How does a small helical protein hold on to a surface where aromatic rings and greasy side chains lie among charged groups and exposed backbone? That is the problem this site on a putative 3-methyladenine DNA glycosylase poses for a 70-residue minibinder. All structures here are modelled, and the binding effects are predicted from them, not measured.

Target: MKVLPRKFYMNDTKQVAKDLLGKTLVRKIGNQVLSGVIIETEAYKGKNDPASHASRKKTERNKIMFSEVGRAYVYFTYGMHYCFNVVAKKEEDESGAVLIRAIQPQQGIKHMVKNRKTDVISNLTNGPGKLTQAMAITLKQYDLDLTKNSSLFIINGKKPTKIMTKPRVGIKTGIDKLWNFSYKI

Starting binder: SGLNPWAHALAQIREYLQDAVDNGDVVQLAKMLKLTQKIIEKAKGDEKAQRQLRAARARVQRAKDRLERQ

The predicted pose of the binder on its target:
Amino acid sequence: MKVLPRKFYMNDTKQVAKDLLGKTLVRKIGNQVLSGVIIETEAYKGKNDPASHASRKKTERNKIMFSEVGRAYVYFTYGMHYCFNVVAKKEEDESGAVLIRAIQPQQGIKHMVKNRKTDVISNLTNGPGKLTQAMAITLKQYDLDLTKNSSLFIINGKKPTKIMTKPRVGIKTGIDKLWNFSYKI
Amino acid sequence: SGLNPWAHALAQIREYLQDAVDNGDVVQLAKMLKLTQKIIEKAKGDEKAQRQLRAARARVQRAKDRLERQ
Repeated sequence: MKVLPRKFYMNDTKQVAKDLLGKTLVRKIGNQVLSGVIIETEAYKGKNDPASHASRKKTERNKIMFSEVGRAYVYFTYGMHYCFNVVAKKEEDESGAVLIRAIQPQQGIKHMVKNRKTDVISNLTNGPGKLTQAMAITLKQYDLDLTKNSSLFIINGKKPTKIMTKPRVGIKTGIDKLWNFSYKI
Repeated sequence: SGLNPWAHALAQIREYLQDAVDNGDVVQLAKMLKLTQKIIEKAKGDEKAQRQLRAARARVQRAKDRLERQ
């Protein structure tokens, strides 16, 4: 498996969010391999992005968005489920992250069914909390280096033919920014 | 990189606790108790983190009890 290198994530956050579509998210748990094709992403920049965790000053909560590109950023929401992001930004930018919102299941579907307690395949990983539950992504993956072939990483895949854009989901500020990206397999 | 997931989680718990208290959201506080307990279990092996997380859980419990008495 050819893990995406650090330089892949060192680019404009919106561009990385688009470029991640069609790539494969891989989760290794012991001898189990779970994978899914990334089909929906969102970009969150720092300053001048009121919906970003980094729109205010650097804090303990958000400082990972200012750190090395290619690091996993995992947090839980007010709804009490995990969201998985990757730190991605141009070298000159202070902060940036890409939220992975949905994947299409590929390998390890039976394990995802067990984790999600549903066998409806279309419902396994079609949301940010759903995919982290299916892939067993928790705070144990916080700050993990996604550029290493370890327990969580991203590999190349088929380039999408048509990318759709829309405002980010579930935010009330920065709605003029069309930083949600998706494609239909 | 040296970043600490438990310090990050504690900051989130503090922020969401304040929001739930400000809104009188007892249901949210109940959900926070469940999640915080799971985080304590995942922090096994880090005694300092577990101590801090248990203290945070106790603060959530006290806030929930206070709101239920109103």

Each variant adds one mutation to the best design so far, and only improvements are carried forward.

Binder A20, in helix 1, just grazes target Y78. Which binds more tightly, the A20V variant or the starting design?

Prediction: The starting design. The variant cannot be placed reliably on the target. Valine's branched side chain may be too bulky here, or may suit the helix less well.

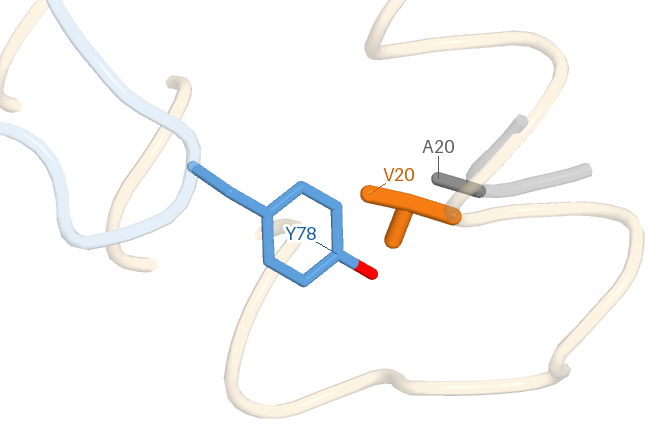
A20V beside target Y78, with the old side chain gray, the new one orange and the target blue. Only one of the repeated predictions is pictured each time, with dashes for its possible hydrogen bonds; some don't hold up in repeat predictions, and the text doesn't count them.

Binder S1, in the opening loop, hydrogen-bonds to target D143. Could S1N cost the binder some grip?

Prediction: No, the grip stays about the same. Asparagine hydrogen-bonds to target S67 and D143 and rests against R71 and D143, while the backbone of binder G2 also bonds to D143. Extra bonds at a chain end may merely replace those with water. S1 stays.

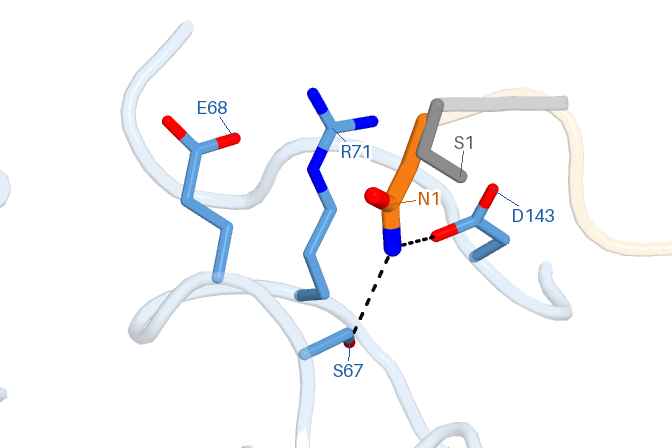
S1N with target S67, E68, R71 and D143.

Binder H8, in helix 1, nestles among target R61, Y73, Y75 and Y142 and hydrogen-bonds to the R61 backbone. Is it true that H8F would impair recognition?

Prediction: True, recognition suffers, and no dependable binding mode emerges. Phenylalanine keeps a ring but cannot make that hydrogen bond, which suggests histidine's polarity or smaller size matters.

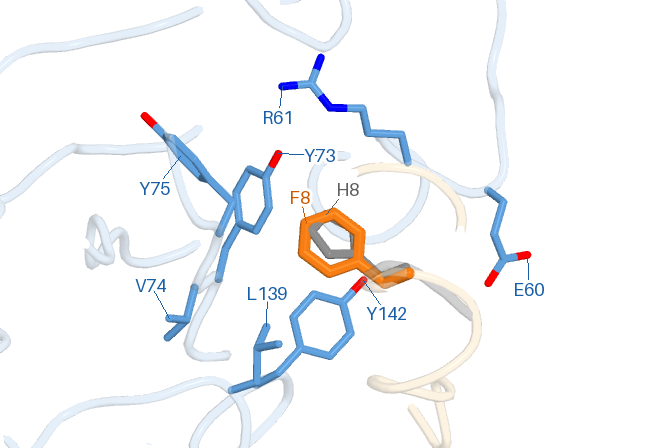
H8F among target residues including R61, Y73, Y75 and Y142.

Binder A9, in helix 1, lightly contacts target F76 and L139. A quick check on A9K: gain, loss or wash?

Prediction: A large loss, with the binder's placement left uncertain. A long, charged side chain probably fits poorly beside these hydrophobic residues.

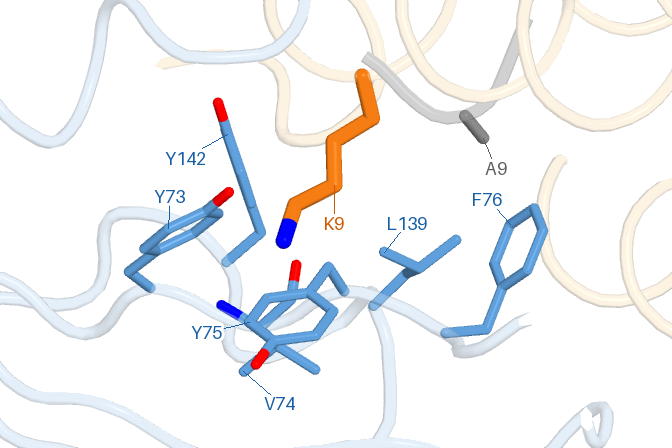
A9K overlaid on the earlier design's pose, near target F76, L139 and their neighbours.

A9V puts a hydrophobic side chain at the same spot by target F76 and L139. Does this variant or the best design so far bind more tightly?

Prediction: The best design so far, by a wide margin. Again no convincing complex forms. Since both lysine and valine fare badly, the likely constraint is space more than charge.

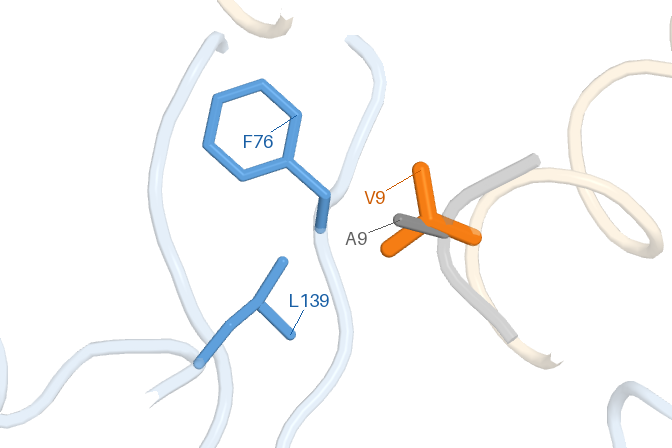
A9V with target F76 and L139.

Binder K31, in helix 2, only brushes target M80. Could K31Y weaken the binder's hold?

Prediction: Yes, the hold loosens greatly, and the bound arrangement is unclear. The slight original contact does not explain so large an effect.

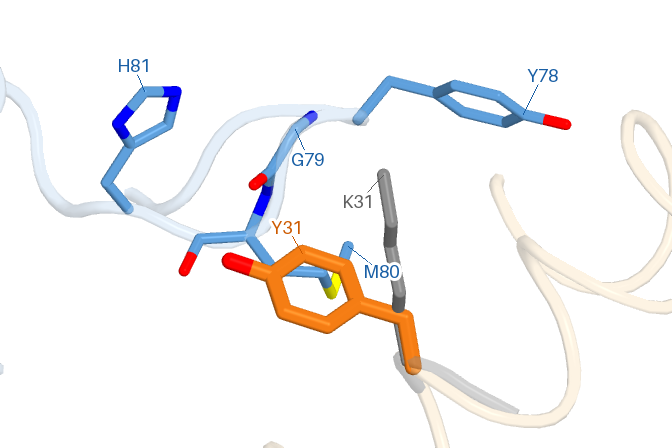
K31Y superimposed on the earlier design's pose, with target Y78, G79, M80 and H81.

Binder Q12, in helix 1, lies against target R61, Y75 and F76 and hydrogen-bonds to the F76 backbone. Statement: Q12N would impair recognition. True?

Prediction: True, and severely. The variant finds no trustworthy position. Asparagine has the same amide but is one carbon shorter, so it probably cannot fill the space glutamine occupies.

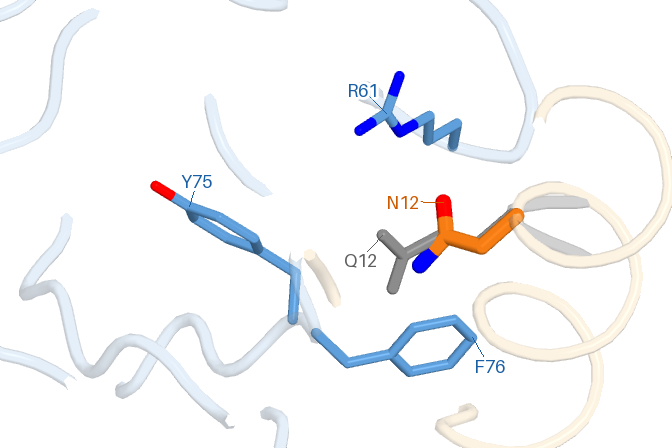
Q12N laid onto the earlier design's pose, with target R61, Y75 and F76.

Binder N4, in the loop before helix 1, makes glancing contact with target E60 and Y142. Is N4M a gain, a loss or a wash?

Prediction: A large loss, with no well-defined complex. The contacts offer little explanation. Asparagine often caps the start of a helix, a role methionine's side chain could not take over.

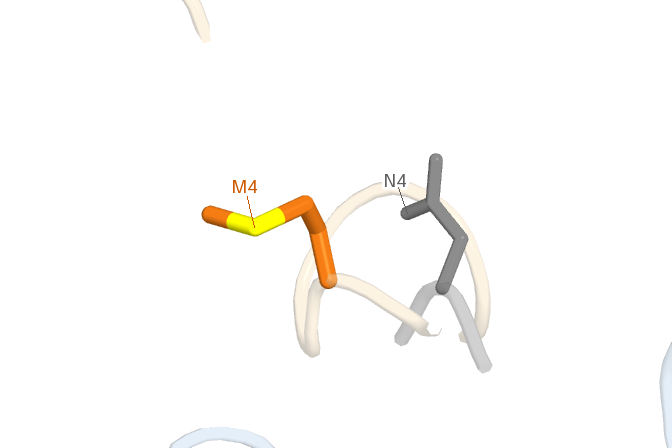
N4M, with no target residue near enough to be drawn.

Binder Y16, in helix 1, contacts target F76, T77, Y78 and M80 and hydrogen-bonds to R61 and the F76 backbone. Compare Y16W with the best design so far: which binds more tightly?

Prediction: The best design so far, by a long way. How the variant would sit is unresolved. Tryptophan lacks the hydroxyl, and its larger ring probably disrupts a close fit.

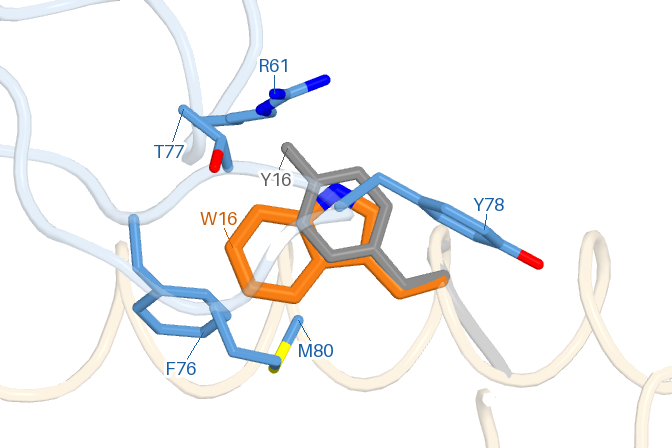
Y16W overlaid on the earlier design's pose, with target R61, F76, T77, Y78 and M80.

Binder K42, in helix 2, leans against target K140. Could K42L cost the binder some grip?

Prediction: No, the grip tightens greatly. Leucine keeps the contact with target K140, and binder I13 now meets target F76. The likely benefit is removing repulsion between two lysines while still covering the hydrocarbon stem of the target's. K42L is carried forward.

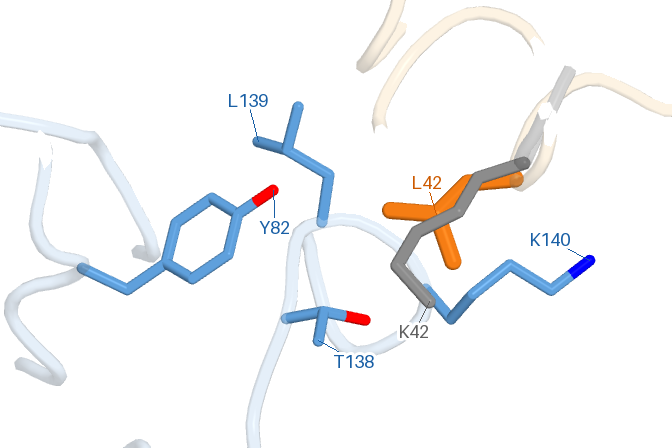
K42L with target Y82, T138, L139 and K140.

Binder A7, in helix 1, rests against target E60. Statement: adding A7R would impair recognition. True?

Prediction: True, recognition is impaired. Arginine keeps the contact and forms a salt bridge with target E60, but it also approaches the positive target K63. Elsewhere, binder D25 loses its hydrogen bond to target Y78. These costs may outweigh the new bridge.

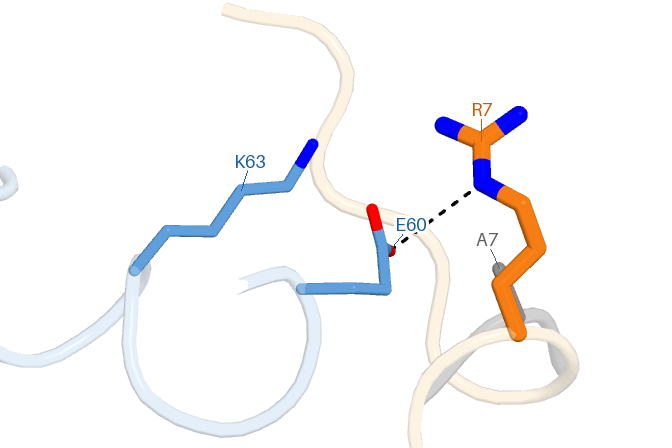
A7R with target E60 and K63.

Binder L35, in helix 2, sits against target F76 and M80. A quick check on L35K: gain, loss or wash?

Prediction: A loss. Lysine retains those contacts and hydrogen-bonds to the target M80 backbone, while binder E15 and L42 gain packing with target R61 and T138, respectively. Putting a charge on a hydrophobic patch probably costs more than these additions return.

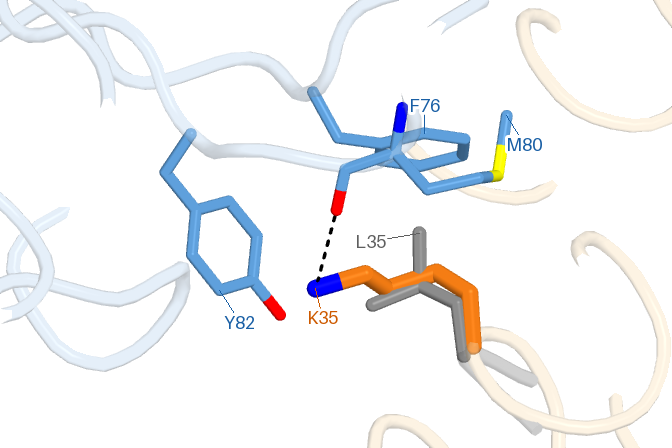
L35K with target F76, M80 and Y82.

L35F replaces that same leucine, beside target F76 and M80, with an aromatic residue. Which binds more tightly, this variant or the best design so far?

Prediction: The L35F variant. The ring keeps both neighbours and reaches target Y82. Binder A9 also settles against target F76, and binder L42 against target T138. A broader, uncharged side chain seems to cover this patch better. L35F is carried forward with K42L.

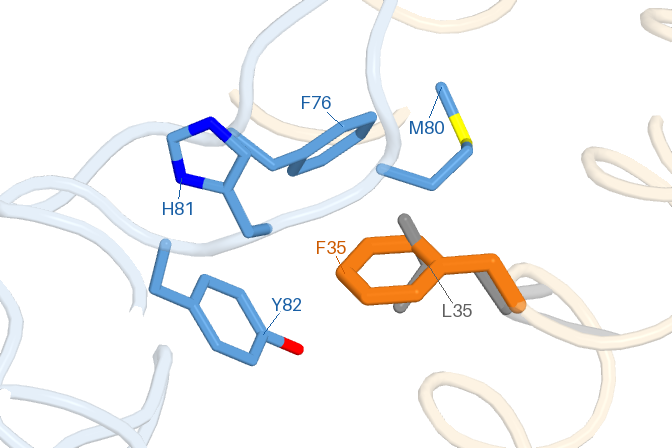
L35F with target F76, M80, H81 and Y82.

Binder Q12 still touches target R61, Y75 and F76 and bonds to the F76 backbone. Could Q12M loosen the grip?

Prediction: No, it stays about as before. Methionine loses the hydrogen bond but touches the same residues. Together with Q12N, this suggests that reach and packing matter more here than the amide. Q12 stays.

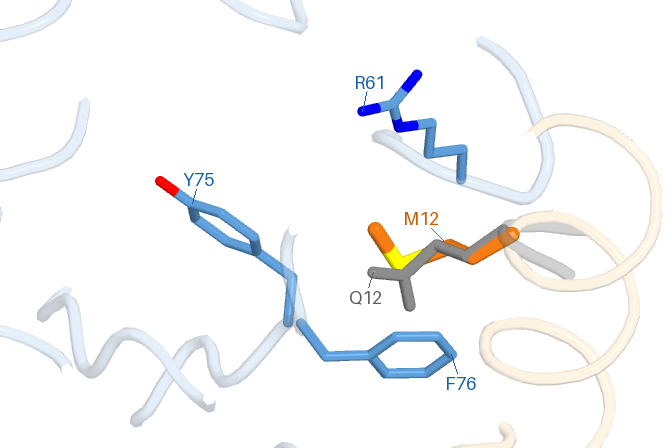
Q12M with target R61, Y75 and F76.

Binder E15, in helix 1, forms a salt bridge with target R61. Is it true that E15W would impair recognition?

Prediction: True, recognition weakens. Tryptophan and binder A11 both lie against target R61, but the salt bridge is gone. Binder Q12 also loses its packing with target R61, and binder A9 with target F76. The ring appears to be a poor trade for the charge pair.

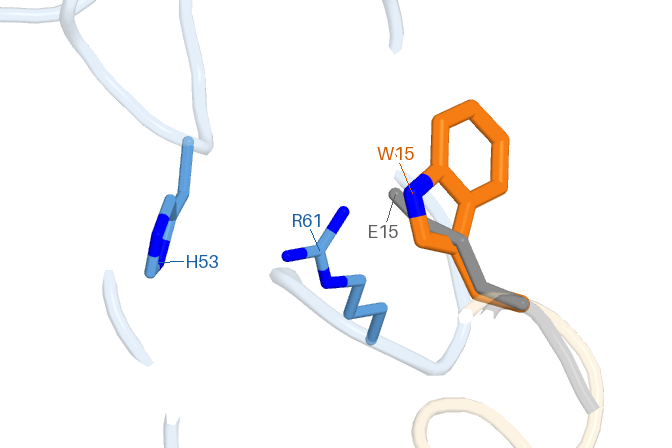
E15W with target H53 and R61.

The best design overall carries L35F and K42L and is predicted to bind far better than the start, with a confidently modelled interface.

Final binder: SGLNPWAHALAQIREYLQDAVDNGDVVQLAKMLKFTQKIIELAKGDEKAQRQLRAARARVQRAKDRLERQ

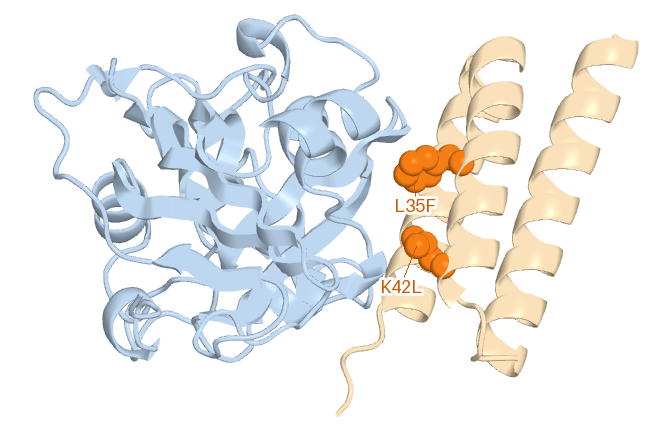
The final complex, with the target pale blue, the binder pale orange and the L35F and K42L side chains as orange spheres.

What, then, does this target want from a binder? On helix 2, the predictions favor hydrophobic side chains: phenylalanine at 35 against target F76, M80 and Y82, and leucine at 42 against target T138 and K140. Binder M32 and I39 share that face, though neither is varied here.

On helix 1, they favor H8 and Y16, whose rings combine packing with hydrogen bonds to the target backbone. They also favor a small alanine at 9, the reach of glutamine or methionine at 12, and a negative charge at 15 opposite target R61.

The predictions disfavor lysine at 35 or 42, larger residues at 9, valine at 20, tryptophan at 15 or 16, and arginine at 7, close to target K63. They also favor keeping binder N4 and K31: a residue that scarcely meets the target is not necessarily free to change.